# Substitutions in a nanobody against phosphatidylserine decarboxylase

The starting design is a nanobody that meets its target, a phosphatidylserine decarboxylase from a Planctomycetota bacterium, with all three CDR loops.

Target sequence: MGRLARARIPRRLRPSLWTFVAKRLGIDAATVPGYLSDYPDFLTLFTRPLLPDSRPLPESSCWLSPADGRLVAHSTVTAEGSWVIKGTPYSTAELLPDGELNGLLGYQALQIYLSPKDYHRFHAPCDLQILSAVVEPGDLQPVDPSLTRRSMRVLVTNRRILLHCRNSDGTPFALLYVGALNVGGMSFPFDTTLGQGPWVRTSRTYDPPHLLAAGEEMGRFEFGSTVVVFAPPELRSLTELDGQTLARTPLLANPQGPETTPDTSSA

Starting design: QLQLVESGGGLVQAGGSMRLSCAASGSITGYVMGWHRQAPGKQRELVAAIVSRLTTYDDSVKGRFTISRDNTKNTVYLQMNSLKVEDTAVYYCARLSGGEPEFAYWGQGTQVTVSS

All structures and binding effects here are computed predictions, not measurements. Numbering is sequential along each chain; residues above 116 belong to the target, and the rest to the binder unless marked otherwise.

Val32 in CDR1 and Val51 in CDR2 rest against the target's Leu211–Ala213 stretch. Ser52 hydrogen-bonds to Asp127, while Arg53 and framework Lys62 form salt bridges with Asp169 and Asp207, respectively. CDR3 reaches Pro189 and Glu216. Each variant is made from, and compared with, the running best.

## Thr56Val

Thr56 in CDR2 touches the target's Leu211. With valine there, the variant ranks higher and becomes the running best. Val56 also reaches Pro208 and Pro209, and Leu54 gains contact with Leu211. Exchanging a hydroxyl for a methyl probably suits this nonpolar patch.

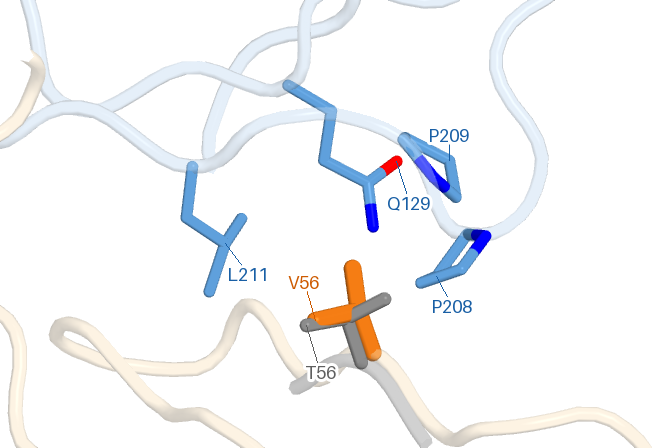
Thr56Val, with the old side chain gray, the new one orange, and target residues Gln129, Pro208, Pro209 and Leu211 blue. Here and below, any dashes link polar atoms that lie close in one sampled model; the description keeps to bonds found in a majority of the models.

## Leu54Phe

Leu54 in CDR2 nestles among Asp127, Leu128, Gln129, Asn167, Ser168 and Leu211. The phenylalanine variant is expected to be a much weaker binder. The ring reaches Arg166 but leaves Asp127, and hydrogen bonds from Ser52 to Asp127 and from Thr55's backbone to Gln129 disappear. Its bulk may displace the loop.

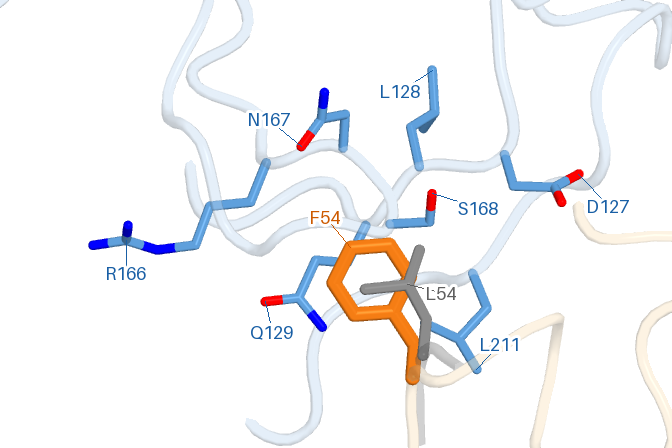
Leu54Phe among target residues Asp127, Gln129, Arg166 and Asn167.

## Val51Pro and Val56Ala

Val51 contacts Asp127, Leu211 and Ala213, while Val56 covers Pro208, Pro209 and Leu211. This pair ranks far lower, and the model cannot place the binder reliably. Proline might distort CDR2 and alanine might leave a gap, but their effects cannot be separated.

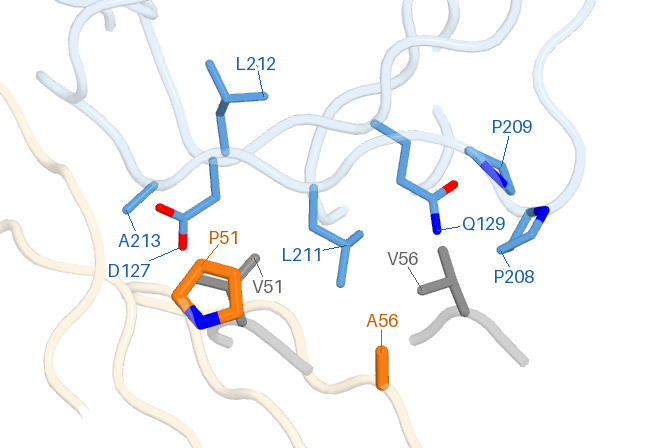
Val51Pro and Val56Ala with target residues Asp127, Pro209, Leu211 and Ala213.

## Ser52Gly, Gly98Leu and Gly99Asn

Ser52 hydrogen-bonds to Asp127. In CDR3, Gly98's backbone bonds to Glu216, and Gly99 grazes the surface. By the model, this variant is less likely to bind. Leu98 meets Phe190 and Leu212, and Asn99 meets Pro189 and Glu217, but both hydrogen bonds vanish, perhaps outweighing the new packing.

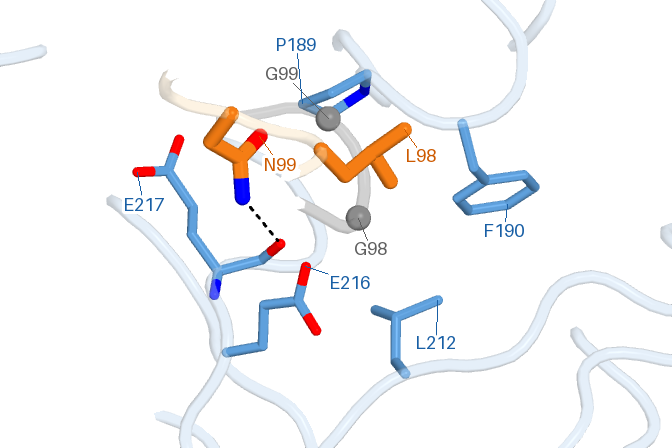
Gly98Leu and Gly99Asn beside target residues Pro189, Phe190, Leu212 and Glu217.

## Val32Ile and Glu100Lys

Val32 lies against Leu211, Leu212 and Ala213, while Glu100 in CDR3 sits near the similarly charged Glu217. Together the substitutions rank lower. Ile32 loses Ala213, and Lys100 touches Pro189 without forming a salt bridge. A poorer fit at position 32 is one possible cause.

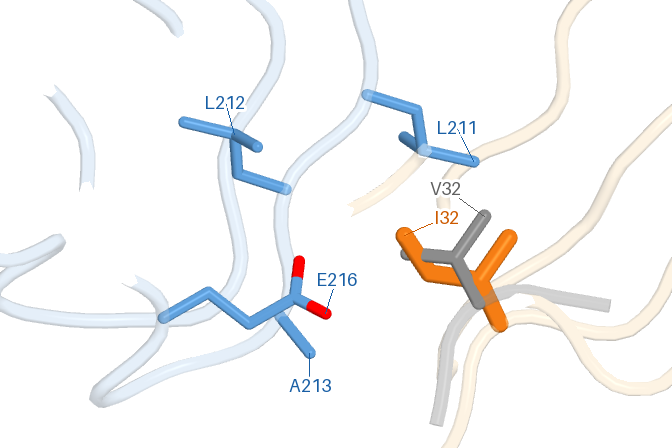
Val32Ile against target residues Leu211, Leu212 and Ala213.

## Gly98Phe and Glu100Arg

Gly98 offers only its backbone bond to Glu216, and Glu100 still faces Glu217. A stronger binder is expected, so both substitutions carry forward. Phe98 keeps the bond and covers Leu211 and Leu212, while Gly99's backbone also bonds to Glu216. Arg100 forms a salt bridge with Glu217, though near the positive Arg121 and Arg220. Either nonpolar burial or charge pairing could explain the gain.

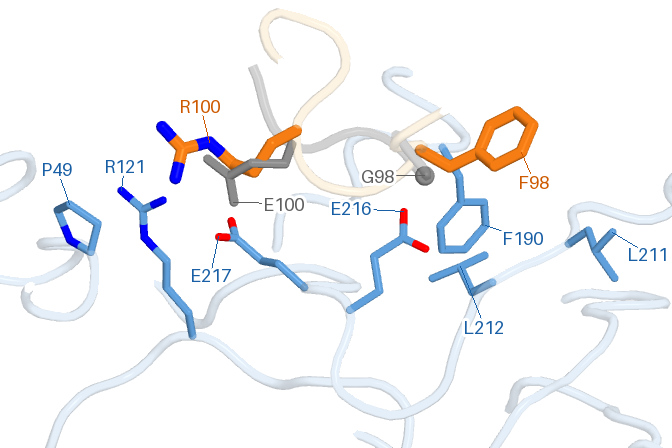
Gly98Phe and Glu100Arg with target residues Arg121, Leu211, Leu212, Glu216 and Glu217.

## Pro101Ala

Pro101 in CDR3 only brushes Pro189. Alanine makes the design far less likely to bind, by the model. Ala101 settles against Pro189 and Phe190, but Phe98 leaves both leucines and Val32 loses Ala213. Proline's rigid ring probably holds the loop in a useful shape.

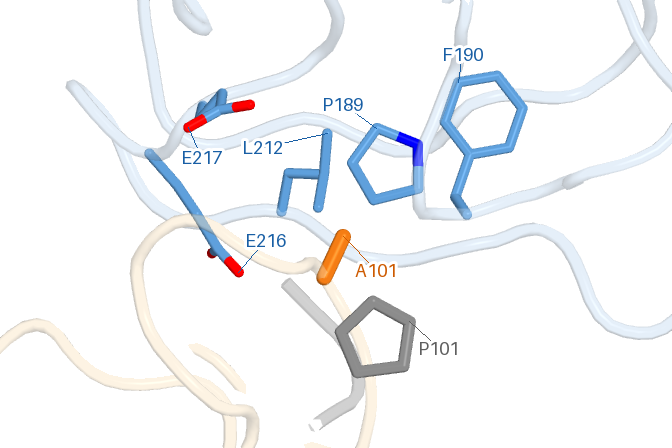
Pro101Ala near target residues Pro189 and Phe190, with the old binder overlaid on the new pose.

## Leu96Arg and Arg100Glu

Leu96 in CDR3 has no consistent target contact, whereas Arg100 pairs with Glu217. The ranking is essentially unchanged, and the running best stays. Arg96 forms a salt bridge with Glu216 and hydrogen-bonds to Leu211's backbone. However, Glu100 faces a like charge, and Phe98 trades Leu211 and Leu212 for the target's Leu57 and Arg248. Gains and losses may cancel.

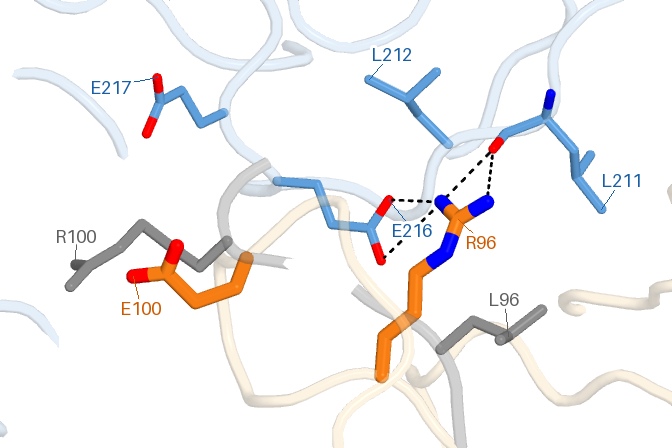
Leu96Arg and Arg100Glu near target residues Leu211, Glu216 and Glu217, with the old binder overlaid on the new pose.

## Tyr57Ala, Leu96Arg and Phe98Gly

Tyr57 in CDR2 skims Pro208, Leu96 lacks a steady partner, and Phe98 contacts Leu211, Leu212 and Glu216. This combination ranks higher and becomes the running best. Arg96 again engages Leu211 and Glu216, while Ala57 and Gly98 make little contact. Gly99 switches to a backbone-to-backbone bond with Glu217, which Pro101 now touches. Glycine may let the loop settle around Arg96, though no substitution earns sole credit.

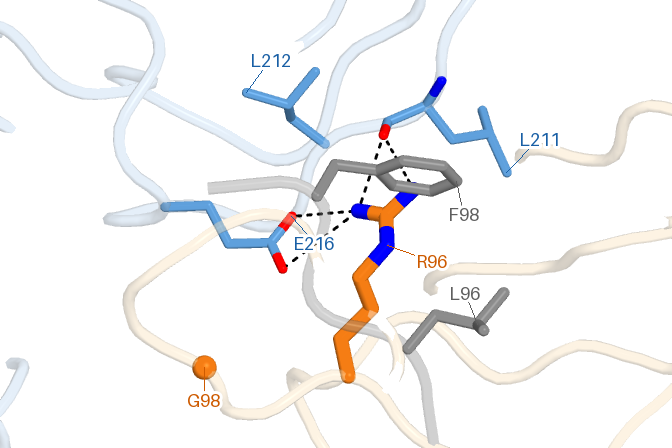
Leu96Arg and Phe98Gly near target residues Leu211, Leu212 and Glu216, with the old binder overlaid on the new pose.

## Val32Pro and Gly99Arg

Val32 touches Leu212 and Ala213, and Gly99 bonds to Glu217's backbone. The model expects a weaker binder. Pro32 shifts to Ala213 and Glu216. Arg99 keeps its bond and reaches the target's Asp53 and Ser54, but also the positive Arg248. Repulsion there, or the accompanying loss of the Ser52 and Thr55 hydrogen bonds, may be responsible.

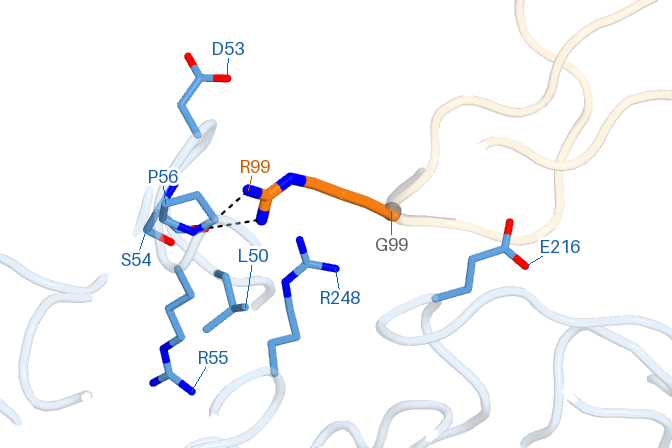
Gly99Arg beside target residues Asp53, Ser54 and Arg248.

## Arg100Asp

Arg100 now lies near Arg121 and Arg220 without its earlier salt bridge. Aspartate ranks about the same and is not kept. It only grazes Glu216 and Glu217, suggesting that position 100 contributes little in this arrangement.

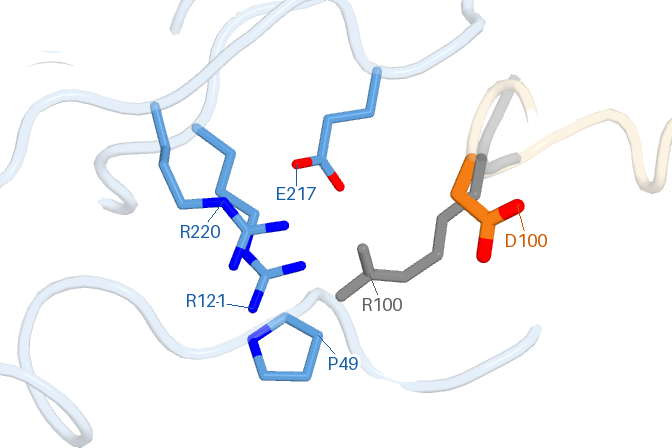
Arg100Asp with target residues Arg121, Glu217 and Arg220.

## Arg96Tyr

Arg96 links Leu211's backbone and Glu216. With tyrosine, predicted binding is much weaker. The neutral ring scarcely meets Glu216, and the backbone bonds of Thr55 and Gly99 also disappear. Arginine's reach and charge appear to anchor the wider interface.

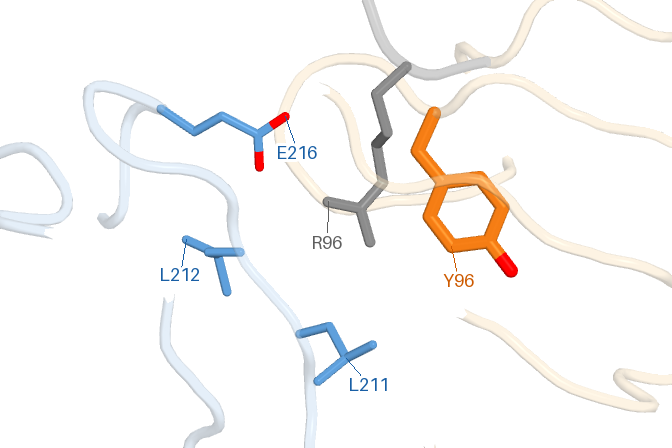
Arg96Tyr beside target residues Leu211, Leu212 and Glu216.

## Gly30Leu and Leu54His

Gly30 in CDR1 lightly touches Ala213, while Leu54 fills its site around Leu128 and Asn167. The variant falls far below the running best, with no dependable placement. Histidine may fit poorly, as phenylalanine seems to, but Leu30 could also contribute.

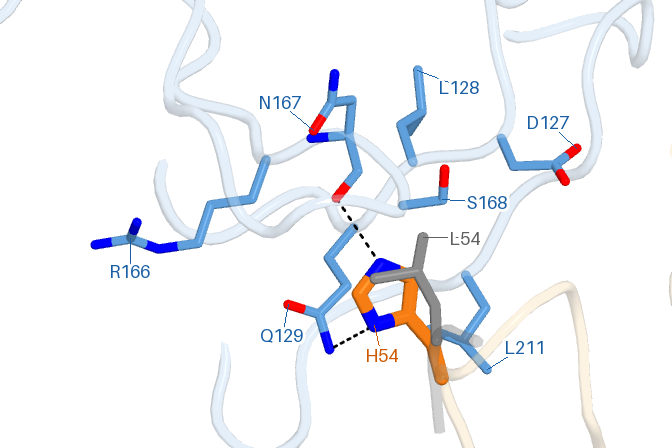
Leu54His with target residues Asp127, Leu128, Gln129 and Asn167.

## Gly30Phe

Gly30, at the fringe of Ala213, now changes alone. By the model, binding is about as likely as before, so glycine stays. Phe30 makes the same marginal contact, suggesting that this position has room but little to grip.

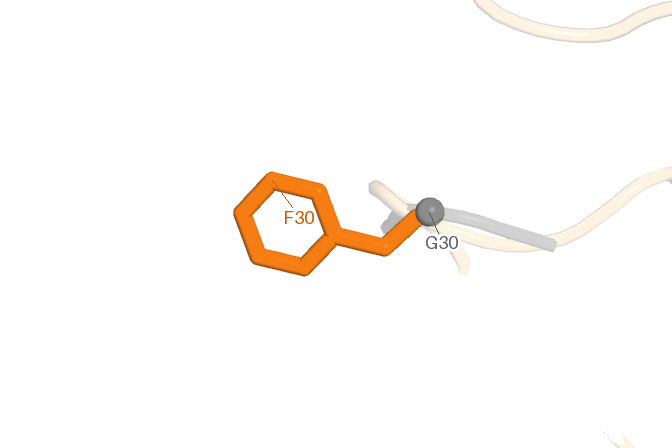
Gly30Phe, with no target residue near enough to draw.

## Gly30Asp, Val51Tyr and Arg100Gln

Gly30 borders Ala213, Val51 contacts Asp127, Leu211 and Ala213, and Arg100 neighbors the target's arginines. This variant ranks far lower and yields no trustworthy complex. Crowding by Tyr51 is plausible, since the other positions each tolerate a different substitution alone, but no contacts confirm it.

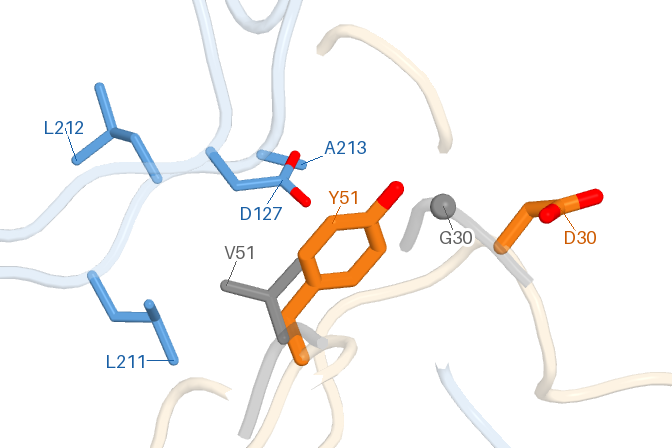
Val51Tyr and Gly30Asp with target residues Asp127, Leu211 and Ala213.

## The final design and what the target favors

The overall best carries Thr56Val, Tyr57Ala, Leu96Arg and Glu100Arg. It ranks far above the start, and its interface is predicted with confidence.

Final design: QLQLVESGGGLVQAGGSMRLSCAASGSITGYVMGWHRQAPGKQRELVAAIVSRLTVADDSVKGRFTISRDNTKNTVYLQMNSLKVEDTAVYYCARRSGGRPEFAYWGQGTQVTVSS

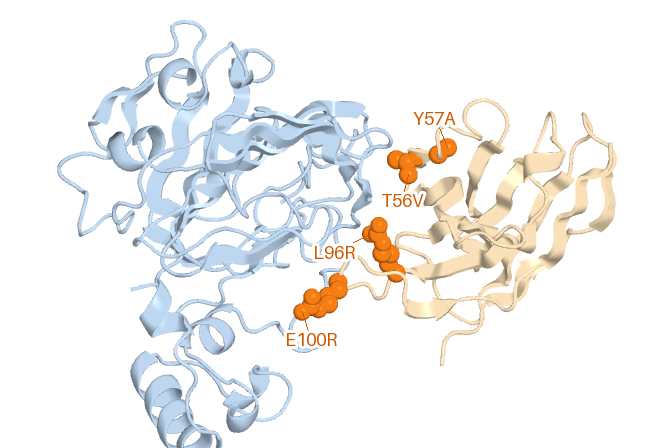
The final complex, with the target pale blue, the binder pale orange and the substituted side chains as orange spheres.

The predictions favor compact nonpolar side chains around the target's Leu211–Ala213 stretch: valine at binder positions 32, 51 and 56, and leucine at 54. Polar contacts from Ser52, Arg53, Lys62 and Thr55's backbone surround this core. In CDR3, they favor arginine at 96 to engage Glu216 and Leu211, a backbone at 99 that can pair with Glu217, and proline at 101.

Positions 30 and 100 look more permissive. The predictions argue against aromatic rings at 54 and 96 and against losing CDR2's hydrogen bonds. Less certainly, because these substitutions appear only in combinations, they also disfavor proline or larger side chains at 32 and 51.